# Fitting a nanobody to a helix and strand of a GNAT family protein

The site on this GNAT family protein from Actinomycetes posed a mixed chemical problem. A helix offered small, nonpolar side chains bordered by arginines, while a neighboring strand offered backbone hydrogen bonding amid acidic and basic groups. A binder had to cover the greasy surface without stranding a charge. Every structure and binding change described here came from computational prediction, and none was measured at the bench.

Target sequence: MTSARGGGLATRAVRTVADHAFREGLFRLELGHRVNNPASCGVATRAGFLPEGIERQKLAYGADRFDVELHARLATDPVPDGDLLLPIR

Starting nanobody: QVQLVETGGGLVQPGGSLRLSCAASGFTFSDSLMGWARQVPGKGLEWVSYILDEDELDYQDSVKGRFTISRDNAKSTVYLQMNSLKPEDTAVYYCATIQEFEISGGIRLSWGQGTQVTVSS

Folding the sequences together gives this model.
Amino acid sequence: MTSARGGGLATRAVRTVADHAFREGLFRLELGHRVNNPASCGVATRAGFLPEGIERQKLAYGADRFDVELHARLATDPVPDGDLLLPIR
Amino acid sequence: QVQLVETGGGLVQPGGSLRLSCAASGFTFSDSLMGWARQVPGKGLEWVSYILDEDELDYQDSVKGRFTISRDNAKSTVYLQMNSLKPEDTAVYYCATIQEFEISGGIRLSWGQGTQVTVSS
């Protein structure tokens, strides 16, 4: 286990939001990030969101458009934990 | 449109205190996770604390016991009480929210513009 300062907190924040949404009855949650963003991809993955594909040119910043990598998590998916095994963890 | 506006930053001596406030608008505040992150000079952005409600909140280890996060849903405001400040706490502090959108199931992270906190003799 690493002791990088604040290093698990973003993941725990996303997990907290997801758990709350599921308690309120939502079934499917979606989380997207720009492609080639390993930090955001890592947070999504560690929070239990599985990749589902690329949404072409979804985001616009001024005249530029960017692809988005979509992740999703279902209420019936395994709860993420500290286990080393993909996809359980 | 989501807007997050931080106030309360400034210059303070080691051991001092500051209280940061973040006024939020453009979304359903009471349903959203609120938090604080900071950009320490020469380092990456790191989360400091988050709060969903009084029973679901957390802190990074280096600020536990010194910082307290709270929220006032009636005023759509989140606070960070920072006590026993150290030079290592010098950073730009950003308010953040993670929203969940019931219709789409989408989760979105939004940030404020930041407030400078400087802890120095």

Residues are numbered sequentially along each chain, without an antibody numbering scheme. In the starting model, the binder's L33, W47 and CDR2 lay along the helix, and CDR3 reached from the helix to the strand. Each mutant was made from the best design so far and compared with it.

## CDR3 between strand and helix

G105→D, in the binder's CDR3, lowered computed binding. The glycine had formed a backbone hydrogen bond with the target's strand residue E30, whereas the mutant could not be docked with confidence. Aspartate may have crowded this close approach, or restricted a backbone that needed glycine's flexibility. The starting design was retained.

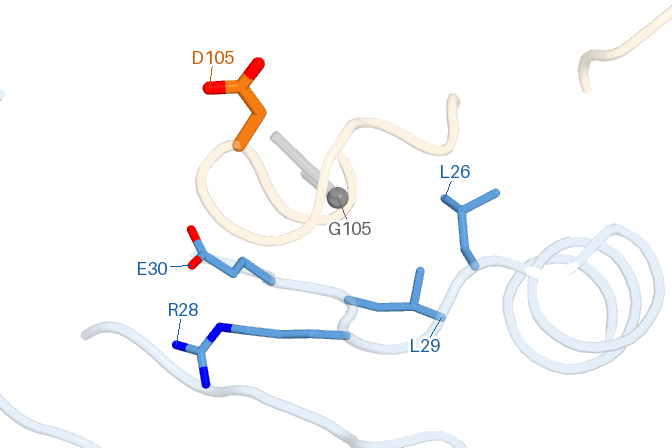
G105→D laid onto the earlier pose near the target's L26, R28, L29 and E30, with the old side chain gray, the new one orange and target residues blue. The close-ups each come from a single predicted structure, whose polar contacts are dashed; some don't hold up in repeat predictions, and the text doesn't count them.

With I98→V, also in CDR3, computed binding went down. Isoleucine had rested against the target's helix residues A13, V14 and V17, and the valine mutant gave no reliable complex. Valine is just one carbon smaller, which suggested that this nonpolar patch needed isoleucine's full reach.

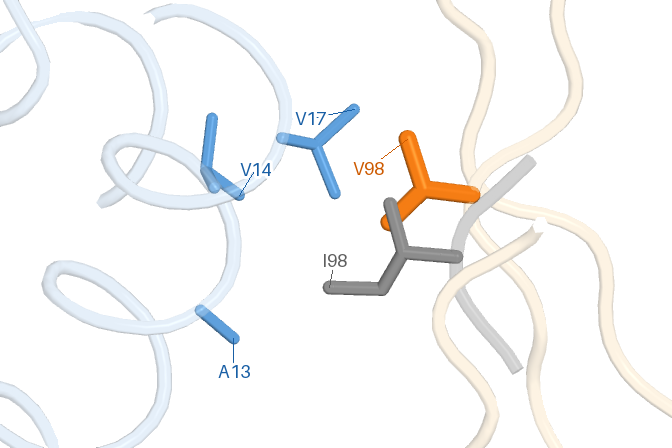
I98→V beside the target's A13, V14 and V17.

G106→R raised computed binding. The binder's glycine had only grazed the target's E30. Arginine lay against that residue and formed salt bridges with the target's E30 and E55, apparently outweighing its proximity to the target's positive K58. Elsewhere, the binder's E100 traded contact with the target's V17 for L26 and no longer sat near the target's acidic E24. This mutant became the best design so far.

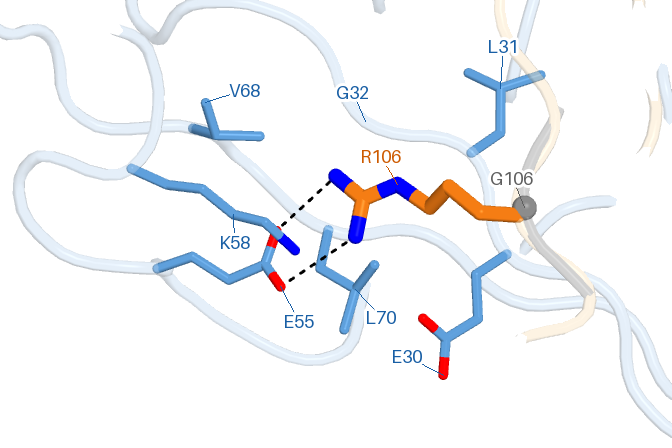
G106→R among target residues including E30, E55 and K58.

Computed binding fell with S104→A in the same loop. Serine had brushed the target's E30, and alanine made similarly faint contact with R28 and E30. The binder's E100 also returned to the vicinity of the target's E24. That repulsion, or the missing hydroxyl, may have contributed, but the contacts gave no clear explanation.

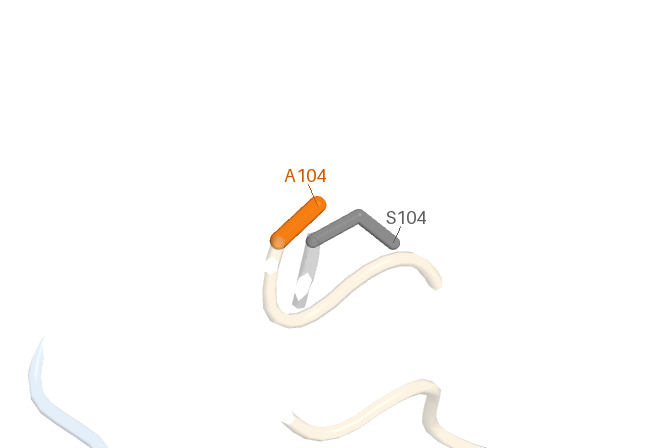
S104→A, with no target residue close enough to be drawn.

## CDR2 along the helix

Y59→M, in the binder's CDR2, brought computed binding down. Both tyrosine and methionine only skimmed the target's L9 and R12, but the binder's E56 lost its packing against the target's T16. The effect was possibly indirect, with the aromatic ring helping to position CDR2.

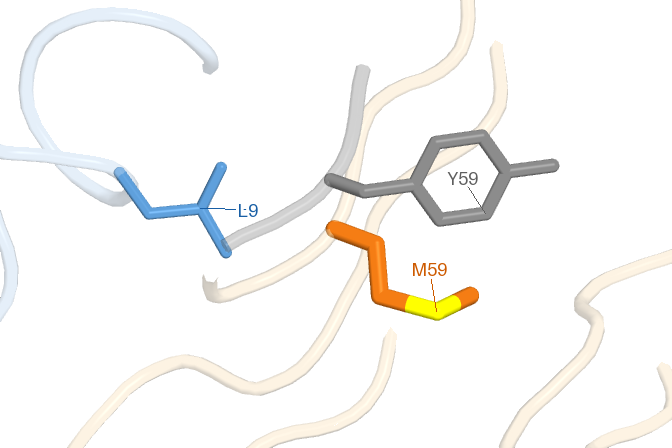
Y59→M near the target's L9.

Y59→L sent computed binding sharply down. No dependable pose emerged, although tyrosine's own contact with the target's L9 and R12 had been slight. Like methionine, leucine is nonpolar, so hydrophobicity alone did not seem to replace what tyrosine supplied.

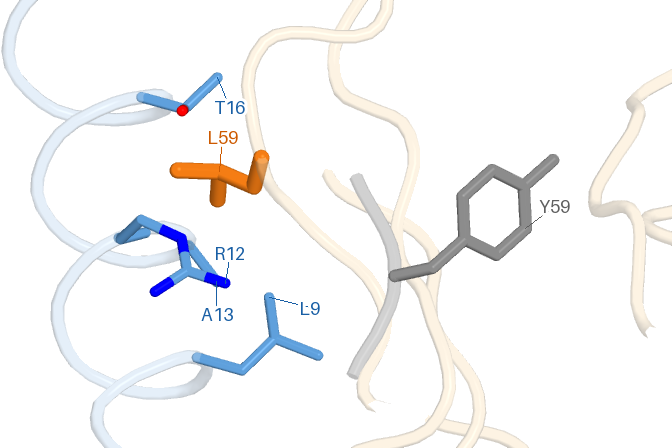
Y59→L laid onto the earlier pose, with the target's L9, R12, A13 and T16.

A large drop in computed binding followed G105→W, back in CDR3. The model could no longer place the binder confidently, leaving no support for the backbone hydrogen bond to the target's E30. Since a neutral ring and a small acid both fared poorly here, a need for glycine's compactness or flexibility explained the results better than charge did.

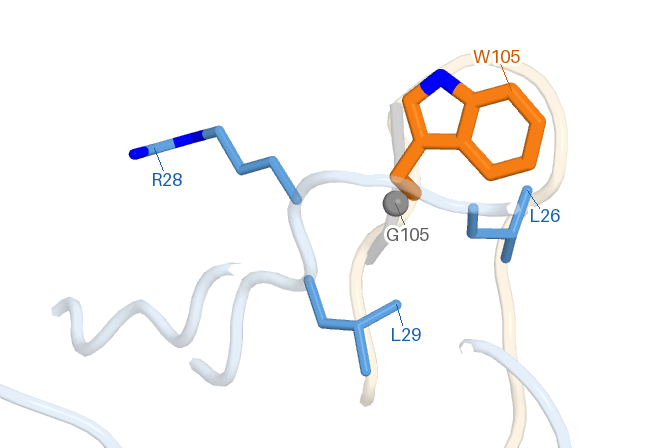
G105→W near the target's L26, R28 and L29.

D58→T, in CDR2, cut computed binding steeply. The binder's aspartate had packed against the target's L9 and formed a salt bridge with R12, and the mutant's pose was uncertain. Neutral threonine cannot form that ion pair, which probably helped to anchor the binder on the helix.

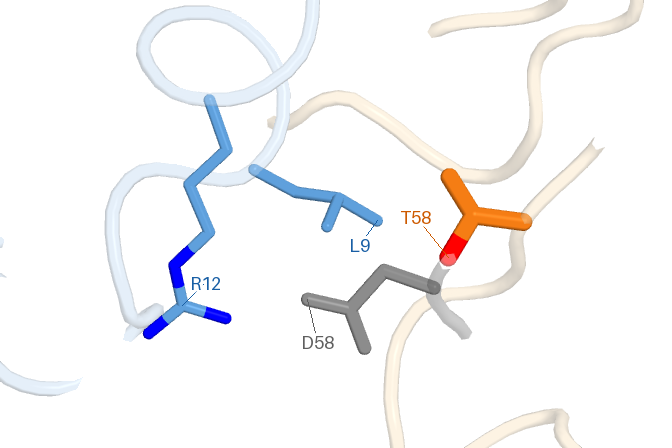
D58→T beside the target's L9 and R12.

L52→Y left computed binding about level. Tyrosine covered the target's T16 and H20, as the binder's leucine had. The binder's E56 gained a hydrogen bond to the target's H20, but its Y50 and I107 lost packing on the target's T16 and V17, respectively, and its E100 came near the target's E24. Gains and losses may have cancelled, and leucine was kept.

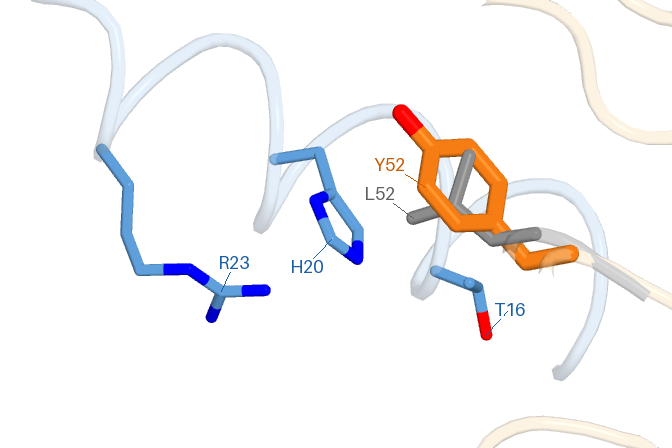
L52→Y with the target's T16, H20 and R23.

Under Y59→R, computed binding plunged. The binder's light contact with the target's L9 and R12 gave way to a complex that could not be reliably modelled. Repulsion from R12 was conceivable, but would not account for the uncharged methionine and leucine mutants. A structural role for tyrosine fitted all three.

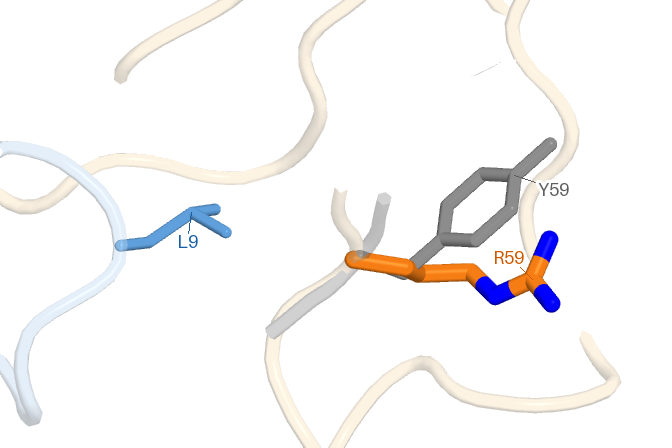
Y59→R laid onto the earlier pose near the target's L9.

## CDR3 on the nonpolar patch

I98→T drove computed binding far down. Where the binder's isoleucine had covered the target's A13, V14 and V17, threonine yielded no trustworthy arrangement. It is shorter, like valine, and also brings a hydroxyl to side chains that cannot hydrogen bond with it. Both size and nonpolar character therefore appeared to matter.

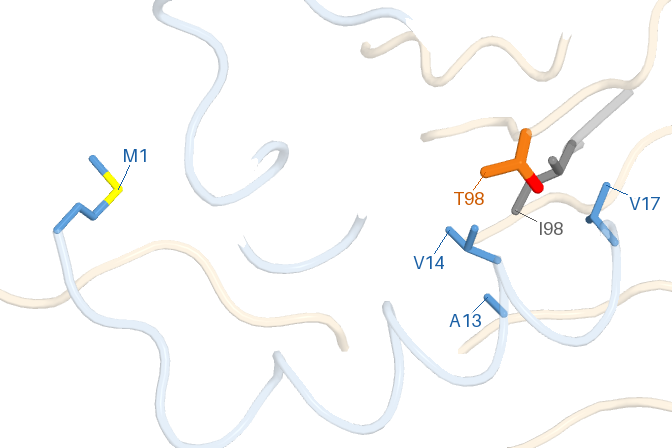
I98→T with the target's A13, V14 and V17, along with M1.

Computed binding went up with I107→L. The binder's isoleucine had packed on the target's V17, L29 and F49. Leucine kept V17, F49 and the backbone hydrogen bond with the target's E30, but gave up L29, while the binder's E100 lost contact with the target's A21. These losses did not explain the gain, though leucine's different branching may have fitted with less strain. The substitution was carried forward alongside R106.

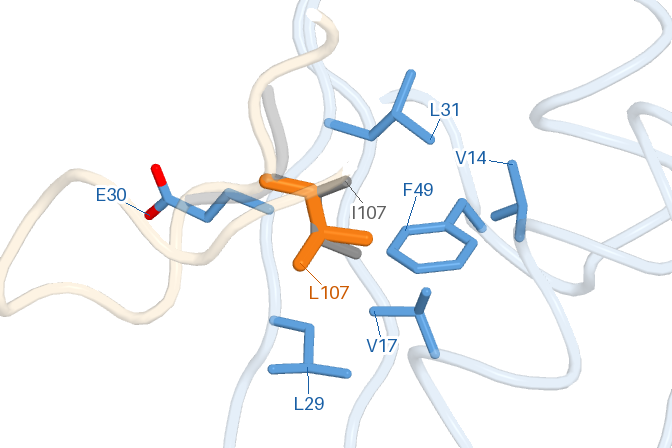
I107→L among target residues including V17, L29, E30 and F49.

E100→L pushed computed binding up. The binder's glutamate had packed on the target's L26, and leucine reached both A21 and L26, although the binder's L107 lost contact with the target's F49. A hydrocarbon side chain plausibly suited this surface better than a carboxylate, which is costly to remove from water. This mutant took over as the best design so far.

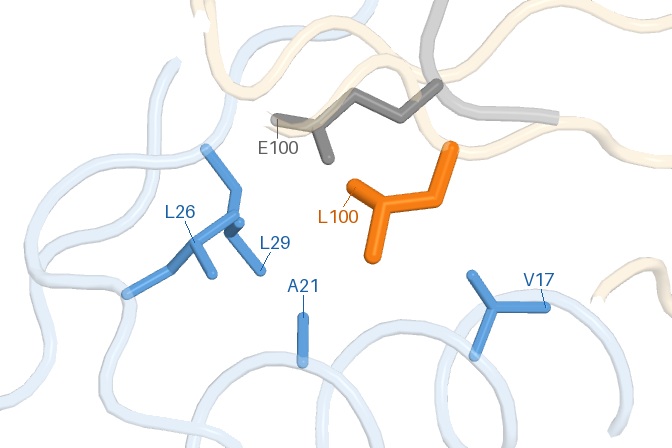
E100→L beside the target's V17, A21, L26 and L29.

L100→G took computed binding down. Glycine lost the target's A21 and scarcely reached L26. The binder's F101 now packed on the target's H20 and A21, and its L107 regained F49, but L107 lost the target's V17 and I98 lost V14. The rearrangement apparently could not make up for the missing nonpolar bulk, so leucine stayed.

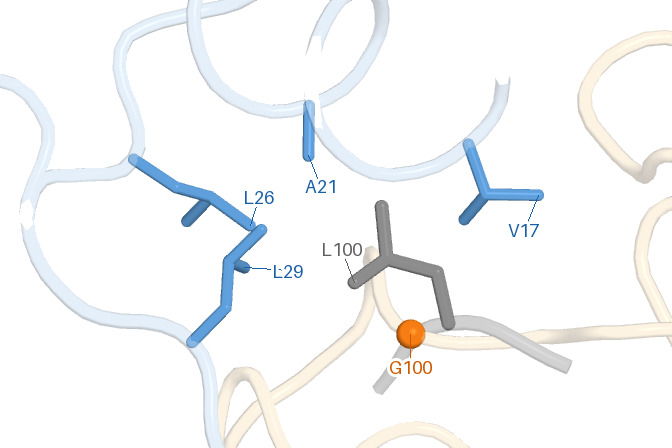
L100→G beside the target's V17, A21, L26 and L29.

## Charged side chains in CDR2 and CDR3

D55→E, in the binder's CDR2, left computed binding essentially unchanged. Neither acid made lasting contact with the target, so the extra length presumably had nothing to act on. Aspartate was retained.

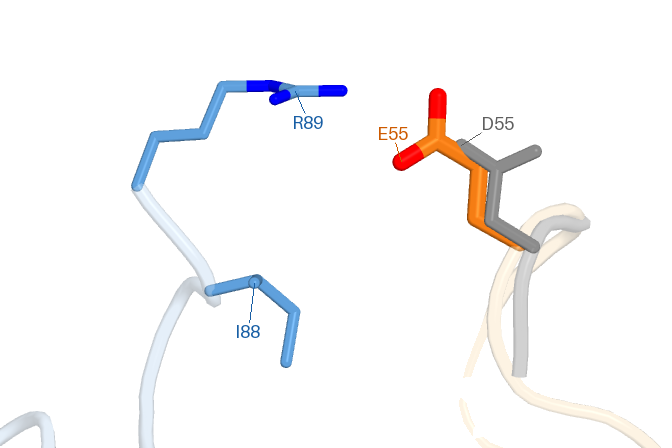
D55→E with the target's I88 and R89.

Computed binding also held steady with E102→K in CDR3. The binder's glutamate had only marginal contact with the target's L26, and lysine grazed E24 and L26 without forming a salt bridge. The side chain was probably too exposed to water for the charge reversal to matter, and it was not adopted.

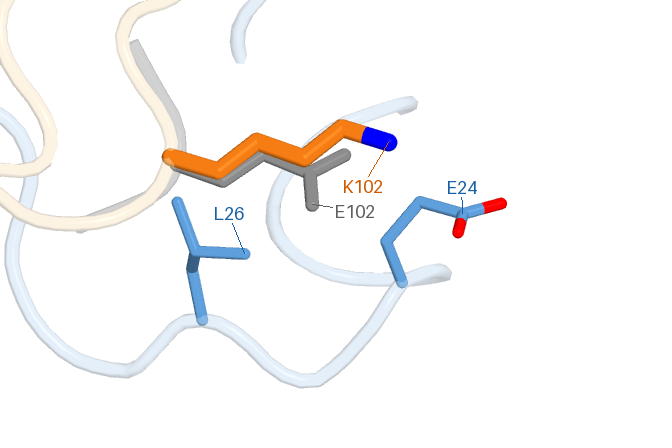
E102→K near the target's E24 and L26.

## What the target favors

The best design overall carried E100→L/G106→R/I107→L, all in CDR3. Its computed binding was far above that of the starting nanobody, and its interface was predicted with confidence.

Final nanobody: QVQLVETGGGLVQPGGSLRLSCAASGFTFSDSLMGWARQVPGKGLEWVSYILDEDELDYQDSVKGRFTISRDNAKSTVYLQMNSLKPEDTAVYYCATIQLFEISGRLRLSWGQGTQVTVSS

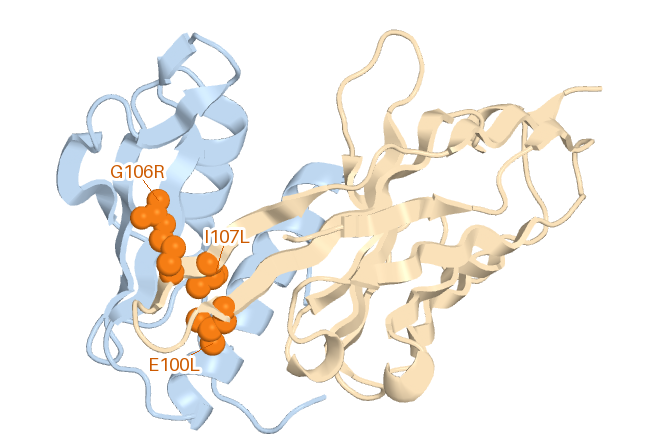
The whole final complex, with the target pale blue, the binder pale orange and side chains that differ from the start shown as orange spheres.

The predictions favored well-fitted nonpolar side chains on the helix and adjoining loop: binder I98 against target A13, V14 and V17, binder L100 against A21 and L26, and binder L107 against V17. The binder's L33, W47 and Y50 covered more of the helix but were never varied, and its position 52 accepted leucine or tyrosine.

Around that core, the predictions favored complementary charges, with binder D58 facing target R12 and binder R106 facing target E30 and E55. The binder's untested E56 also paired with the target's R23. At the strand, the backbones of binder G105 and L107 hydrogen bonded to target E30.

On the binder, the predictions argued against replacing G105, shortening I98 or making it polar, neutralizing D58, or putting glutamate or glycine at position 100. They also favored keeping Y59 and S104, even though both hardly met the target, while the changes tried at positions 55 and 102 offered no computed gain.